The surface that the binder covered on this HU family DNA-binding protein from Fusobacterium sp. was largely hydrophobic, formed by the target's N-terminal helices, several phenylalanine-rich strands and a helix near its C-terminus. Charged side chains lay around it. The starting design, a 63-residue minibinder, laid three helices and an N-terminal loop against this surface.

Target sequence: MTTKMDIVAFYSELHNIKDFIKTESKIDRFINTLETAFMTNEKIIFRNFGTFEIKETKARKIVDPKDSTNIINAKPKKYIKFKVSRLLEENLCLM

Starting design: QEAEFMSSDGLLLAVVSSPGGAVNFSKEIIREFNKEEPKYSDEEMTKEAIKFGKELYKFVRSR

Here is the predicted structure of the unmutated complex.
């Protein structure tokens, strides 16, 4: 399972950054910004890249995919939806 | 069985577990470093963010 420190090391090694603490501080700042925005139900827009949104599933009854006679009450849950910009989508498809 | 994003670590993992999230994460980190030591134009930062974001996504998926 990938941890925050795995990502910090990965970024630092690929960019020849010897001070992993510097990388970690910038990653922490990014995450804190997202947490704040999600607490206020705001969108976060990265120019030319896309948006992060908090979405919520509604409570509803669903059929267990392994047993069609078993009905599960699905509780509301929050998840992150990421929408990419048209420009980024084109660049991800190149190469 | 829902993705866990209530913790800071869970939120980070949710972001980088998608290609678009990994690229946007990468762009913001590169931008922060570029503020301290400018070496990339906006176009160069975009190219670098896509390059690193693809590698980060592969790294996350391989673990």

All structures and binding effects described here were computed, and would need confirming by experiment. Each candidate was made by mutating the template, the best design up to that point, and was compared with it.

The predicted outcome of E55F for engagement of the target was a large loss. The binder's Glu55, in helix 3, had packed against target Phe10. A second aromatic ring might seem a natural partner there, but the variant could not be placed reliably on the target, leaving no contacts to explain the result.

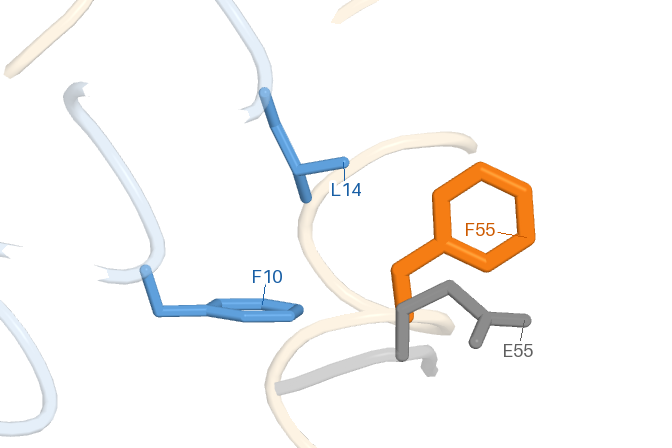
The E55F mutation near target Phe10 and Leu14, with the old side chain gray, the new one orange and target residues blue, as in all the close-ups. In every panel, a dashed line is a polar contact in that particular model; only those that persist from model to model count as bonds in the text.

The E55K variant showed essentially unchanged predicted binding. Lysine kept the contact with target Phe10 and also reached Leu14, while binder Phe5 lost target Tyr79 and binder Leu12 lost target Ile27. Glutamate and lysine can both pack through their methylene groups, which may be why the charge reversal mattered little here. The starting design remained the template.

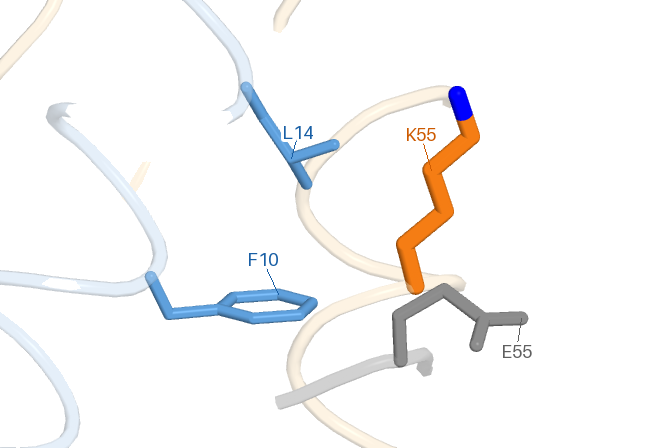
The E55K mutation with target Phe10 and Leu14.

For N24L+K27F, both in helix 2, modelled binding was stronger than that of the template. The binder's Asn24 had sat among target Phe46, Phe49, Phe52 and Phe82, and leucine kept all but the last. Phe27 packed on target Phe49, as the lysine had. Elsewhere some packing was lost, while binder Leu11, Leu13 and Ile30 gained target Ile31, Thr2 and His15, respectively. Nonpolar side chains probably suited this aromatic patch better than an amide and a charge, although neither mutation was tested alone. The pair was carried forward in a new template.

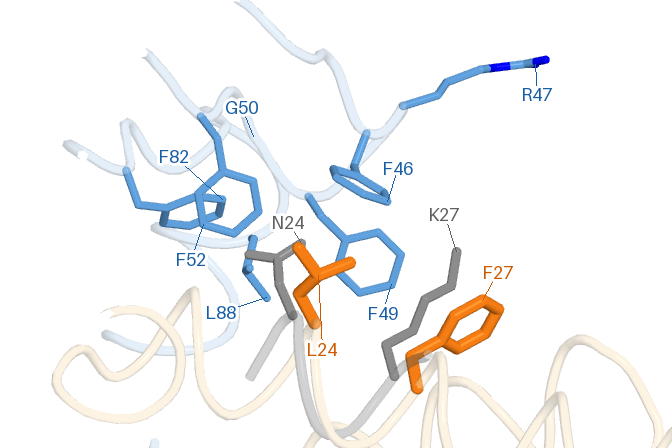
The N24L+K27F mutations amid target Phe46, Phe49, Phe52 and Phe82.

According to the prediction, the E32D+R63Q variant bound the target far worse than the template. The binder's Glu32, in helix 2, had packed on target Lys26 and formed a salt bridge with Arg29, while its C-terminal Arg63 had paired with target Asp6. Both ion pairs were put at risk, but no trustworthy complex emerged, and this candidate alone could not show which mutation mattered.

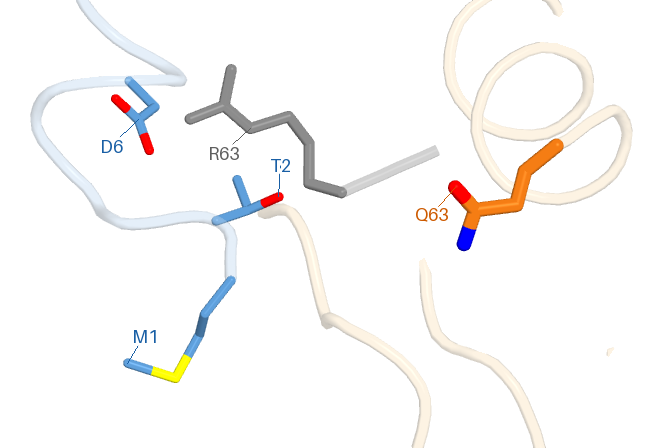
The R63Q mutation near target Met1, Thr2 and Asp6, with the variant laid onto the template's pose.

The computed outcome of S8D+I50E was a loss in binding. The binder's Ser8, in helix 1, had hydrogen-bonded to target Glu35, with the backbone also taking part. Aspartate gave up those bonds, packed on target Ile31 and put a negative charge beside Glu35. In helix 3, Ile50 had rested on target Asn91 and Met95, whereas glutamate only grazed Asn91 and Leu92. Charge repulsion and poorer packing could each have contributed.

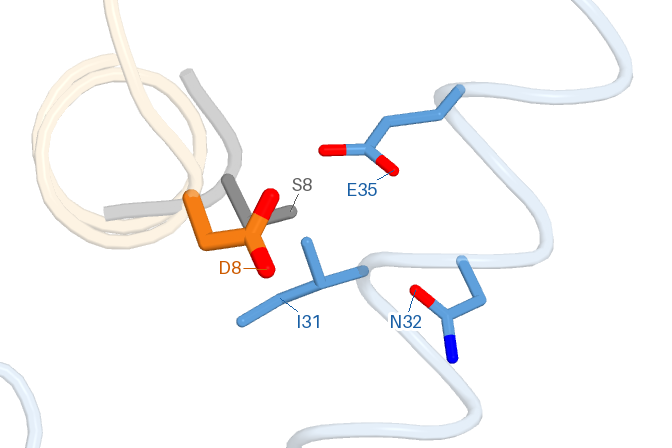
The S8D mutation with target Ile31, Asn32 and Glu35.

The F27Y+I50V variant showed about the same predicted binding as the template. Tyrosine packed on target Phe49 as phenylalanine had, and the smaller valine met target Leu92 in place of Asn91 and Met95. Binder Ile30 lost its contact with target His15. Keeping a ring at position 27 and a nonpolar side chain at 50 appeared to be tolerated, but neither mutation was kept.

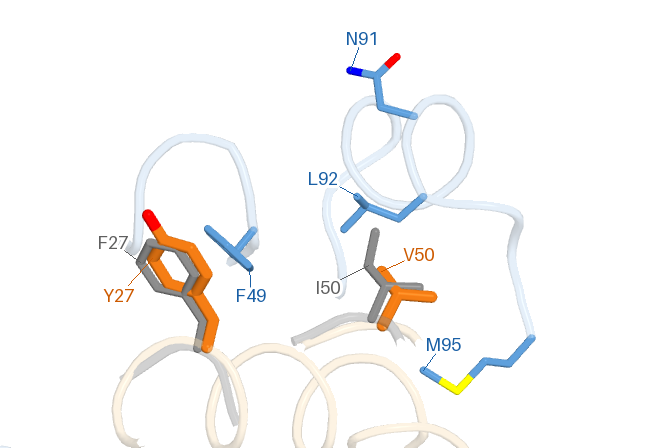
The F27Y+I50V mutations with target Phe49, Asn91, Leu92 and Met95.

For L12V+R63D, modelled binding was much weaker than that of the template. The binder's Leu12, in helix 1, had nestled among target Lys4, Ile7, Ile27 and Ile31, and valine is both shorter and less suited to a helix. Aspartate at 63 replaced the salt-bridge partner of target Asp6 with a like charge. Either change could have been costly, but the variant's placement was too uncertain to tell.

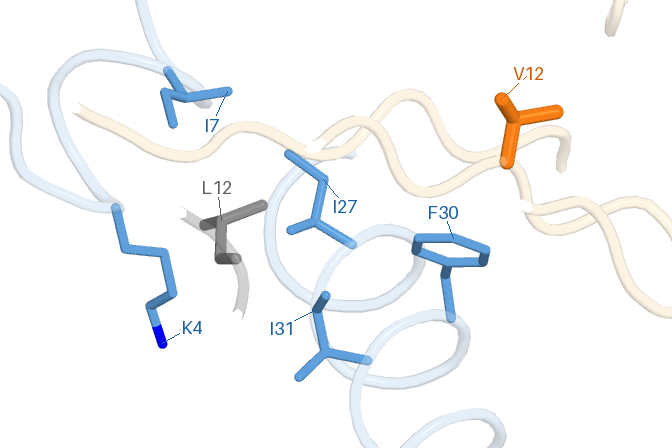
The L12V mutation among target Lys4, Ile7, Ile27, Phe30 and Ile31, with the variant laid onto the template's pose.

According to the prediction, the E4L variant bound about as well as the template. Glu4, in the binder's N-terminal loop, had only brushed target Lys78, and leucine found no lasting partner. Binder Leu11 lost target Ile80, and binder Ile30 lost target His15. Position 4 seemed to contribute little with either side chain, and the template stayed as it was.

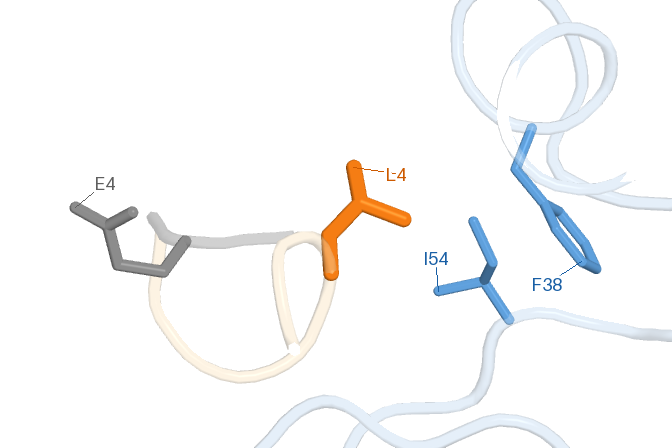
The E4L mutation with target Phe38 and Ile54, the old binder laid onto the new pose.

The predicted outcome of E32D on its own was a large loss. Where the binder's glutamate had lain along target Lys26 and paired with Arg29, the aspartate variant yielded no dependable pose. The charge was the same, so the missing methylene may have left it short of the arginine, or aspartate may have weakened helix 2. This mutation was enough to account for the earlier result with E32D+R63Q.

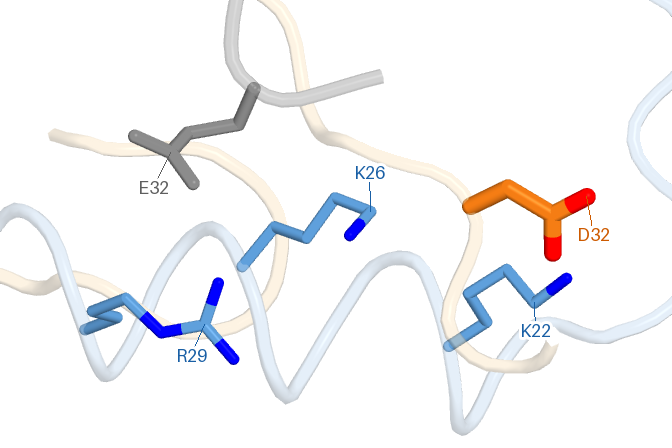
The E32D mutation near target Lys22, Lys26 and Arg29, with the variant laid onto the template's pose.

The E4L+T46M variant showed better predicted binding. Leu4 again had no persistent contact, and the same packing on target Ile80 and His15 was lost as with E4L alone. In helix 3, however, Thr46 had made no steady contact in this template, and methionine reached target Phe49. Since E4L alone had been neutral on the same template, the gain most likely came from the long, flexible methionine covering more of that ring. Both mutations entered the template.

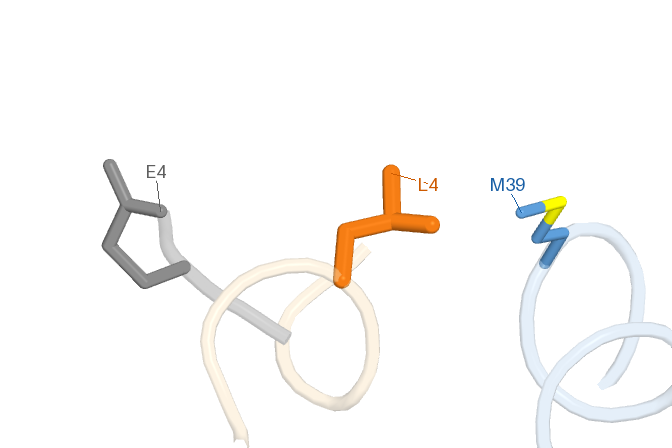
The E4L mutation with target Met39, the old binder laid onto the new pose.

For E2S+L24F, modelled binding was weaker than that of the template. Glu2, in the binder's N-terminal loop, had formed a salt bridge with target Lys78, though it also lay near target Glu42. Serine scarcely reached the lysine. At position 24, phenylalanine kept target Phe46, Phe49 and Phe52 but exchanged Phe82, which leucine touched in this template, for Phe30. Binder Ser8 also lost its backbone hydrogen bond to target Glu35. The missing ion pair, the bulkier ring or both may have been responsible.

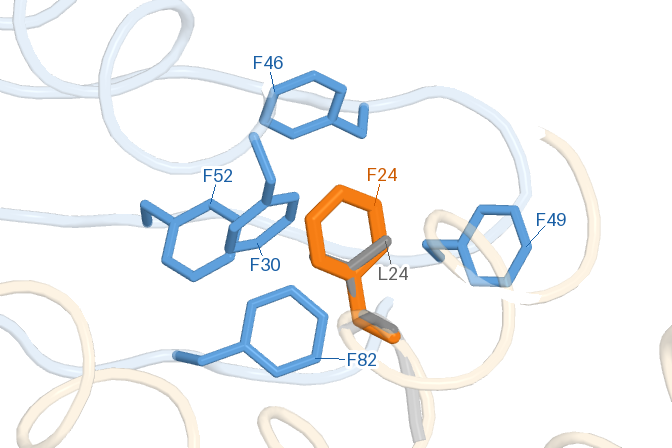
The L24F mutation among target Phe30, Phe46, Phe49, Phe52 and Phe82.

According to the prediction, the S8I+F27L variant bound far worse than the template. Isoleucine lacked the hydroxyl that binder Ser8 had offered target Glu35, and leucine lacked the ring that binder Phe27 had set against target Phe49. Neither new side chain held a contact. The binder shifted on the target, and its Met6, Leu24 and Ile30 lost target Ile80, Phe82 and Tyr11, respectively. One or both of the original residues may have helped fix its position.

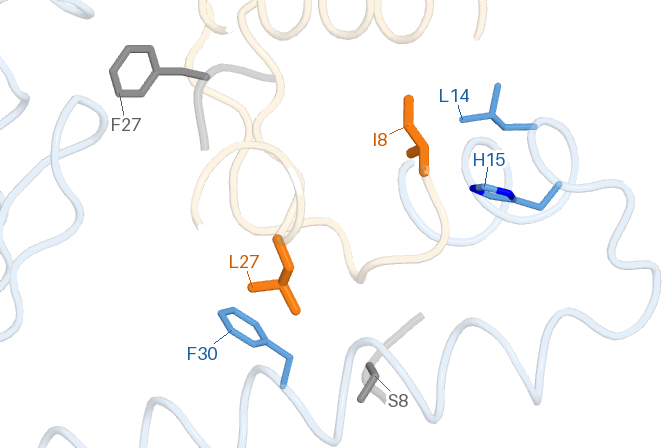
The S8I+F27L mutations with target Leu14, His15 and Phe30, the old binder laid onto the new pose.

The computed outcome of R63Q alone was an improvement in binding. In this template the binder's Arg63 no longer paired with target Asp6 and only skimmed Met1 and Thr2, whereas glutamine packed on Thr2. A shorter, neutral side chain may have settled more easily against the target's N-terminus, though so small a change in contacts explained the gain only in part. The mutation was carried forward.

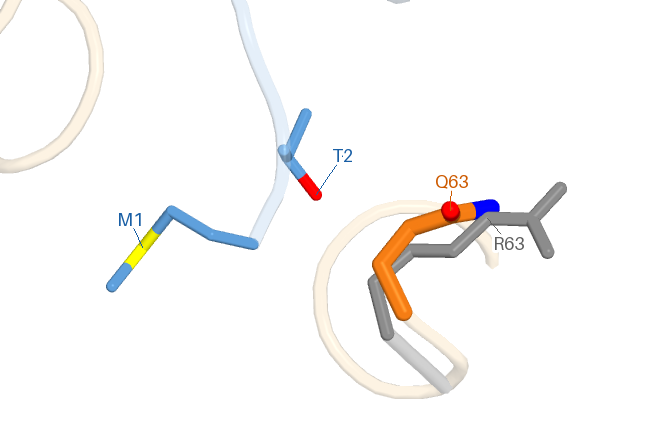
The R63Q mutation with target Met1 and Thr2.

The E55K variant of this newer template showed poorer predicted binding. As before, lysine touched target Leu14 as well as Phe10. Binder Ile30 gained packing on target His15 and a backbone hydrogen bond to Tyr11, but in helix 3, binder Phe52 lost target Phe10 and Tyr11, and binder Leu56 lost target Ile7. That lost hydrophobic packing may explain why a mutation that was neutral in the starting design was unfavorable here.

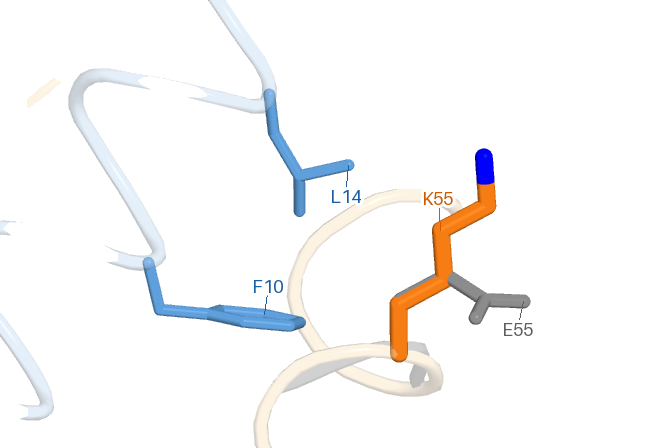
The E55K mutation beside target Phe10 and Leu14.

For M45V+I50E, both in helix 3, modelled binding was much weaker than that of the template. Position 45 had no regular contact with the target as either methionine or valine. Glutamate at 50 gave up isoleucine's packing on target Asn91 and Met95, while binder Ser8 lost its backbone bond to target Glu35 and binder Leu24 lost target Phe82. Both candidates carrying I50E had lost ground, suggesting that a charge suited this site poorly, but the mutation was never isolated, and valine could also have weakened the helix.

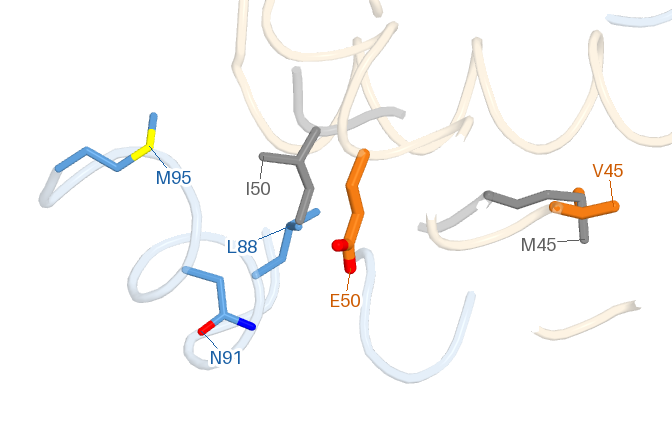
The M45V+I50E mutations with target Leu88, Asn91 and Met95.

According to the prediction, E32D on this later template bound the target far worse. The binder's Glu32 had still packed on target Lys26 and paired with Arg29, and shortening it again left no credible complex. The gains made elsewhere evidently did not compensate.

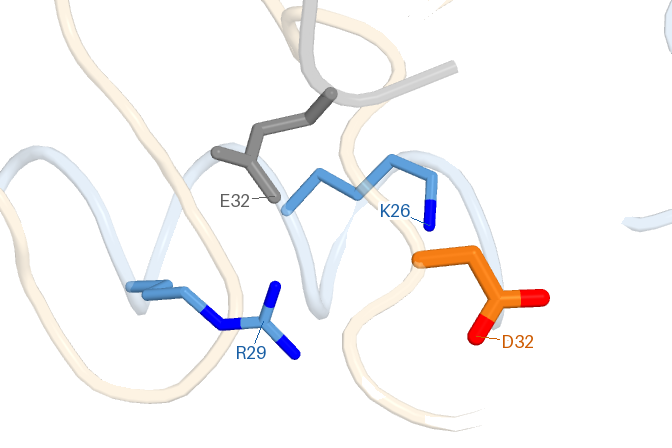
The E32D mutation near target Lys26 and Arg29, with the variant laid onto the template's pose.

The best design overall carried E4L+N24L+K27F+T46M+R63Q. It was predicted to bind far better than the starting design, and its interface was modelled with confidence.

Final design: QEALFMSSDGLLLAVVSSPGGAVLFSFEIIREFNKEEPKYSDEEMMKEAIKFGKELYKFVRSQ

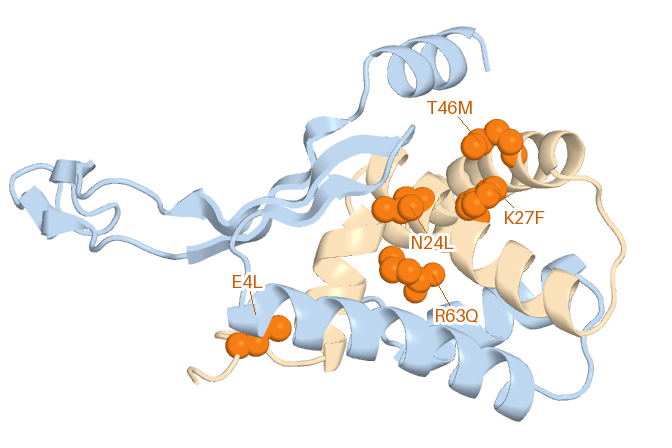
The whole final complex, with the target pale blue, the binder pale orange and the side chains that differ from the start as orange spheres.

The predictions favored a binder that covered the target's aromatic patch with nonpolar side chains: leucine at position 24 among Phe46, Phe49, Phe52 and Phe82, and an aromatic ring at 27 and methionine at 46 against Phe49. Binder Leu12, Phe25, Ile29, Phe33, Phe52 and Leu56 packed on the target's N-terminal helices, although only Leu12 was probed, and never alone. Position 50 appeared to prefer a nonpolar residue against the target's C-terminal end.

Among polar positions, the clearest predicted preference was for glutamate at 32, reaching target Arg29. The better designs also kept Ser8 bonded to target Glu35 and Glu55 against target Phe10, and glutamine was favored at 63 beside target Thr2. Aspartate at 32 and phenylalanine at 55 were the plainest things to avoid, and lysine at 55 was neutral at best. On the weaker evidence of paired mutations, the predictions also disfavored replacing Ser8, putting glutamate at 50, or combining a shorter residue at 12 with an acid at 63.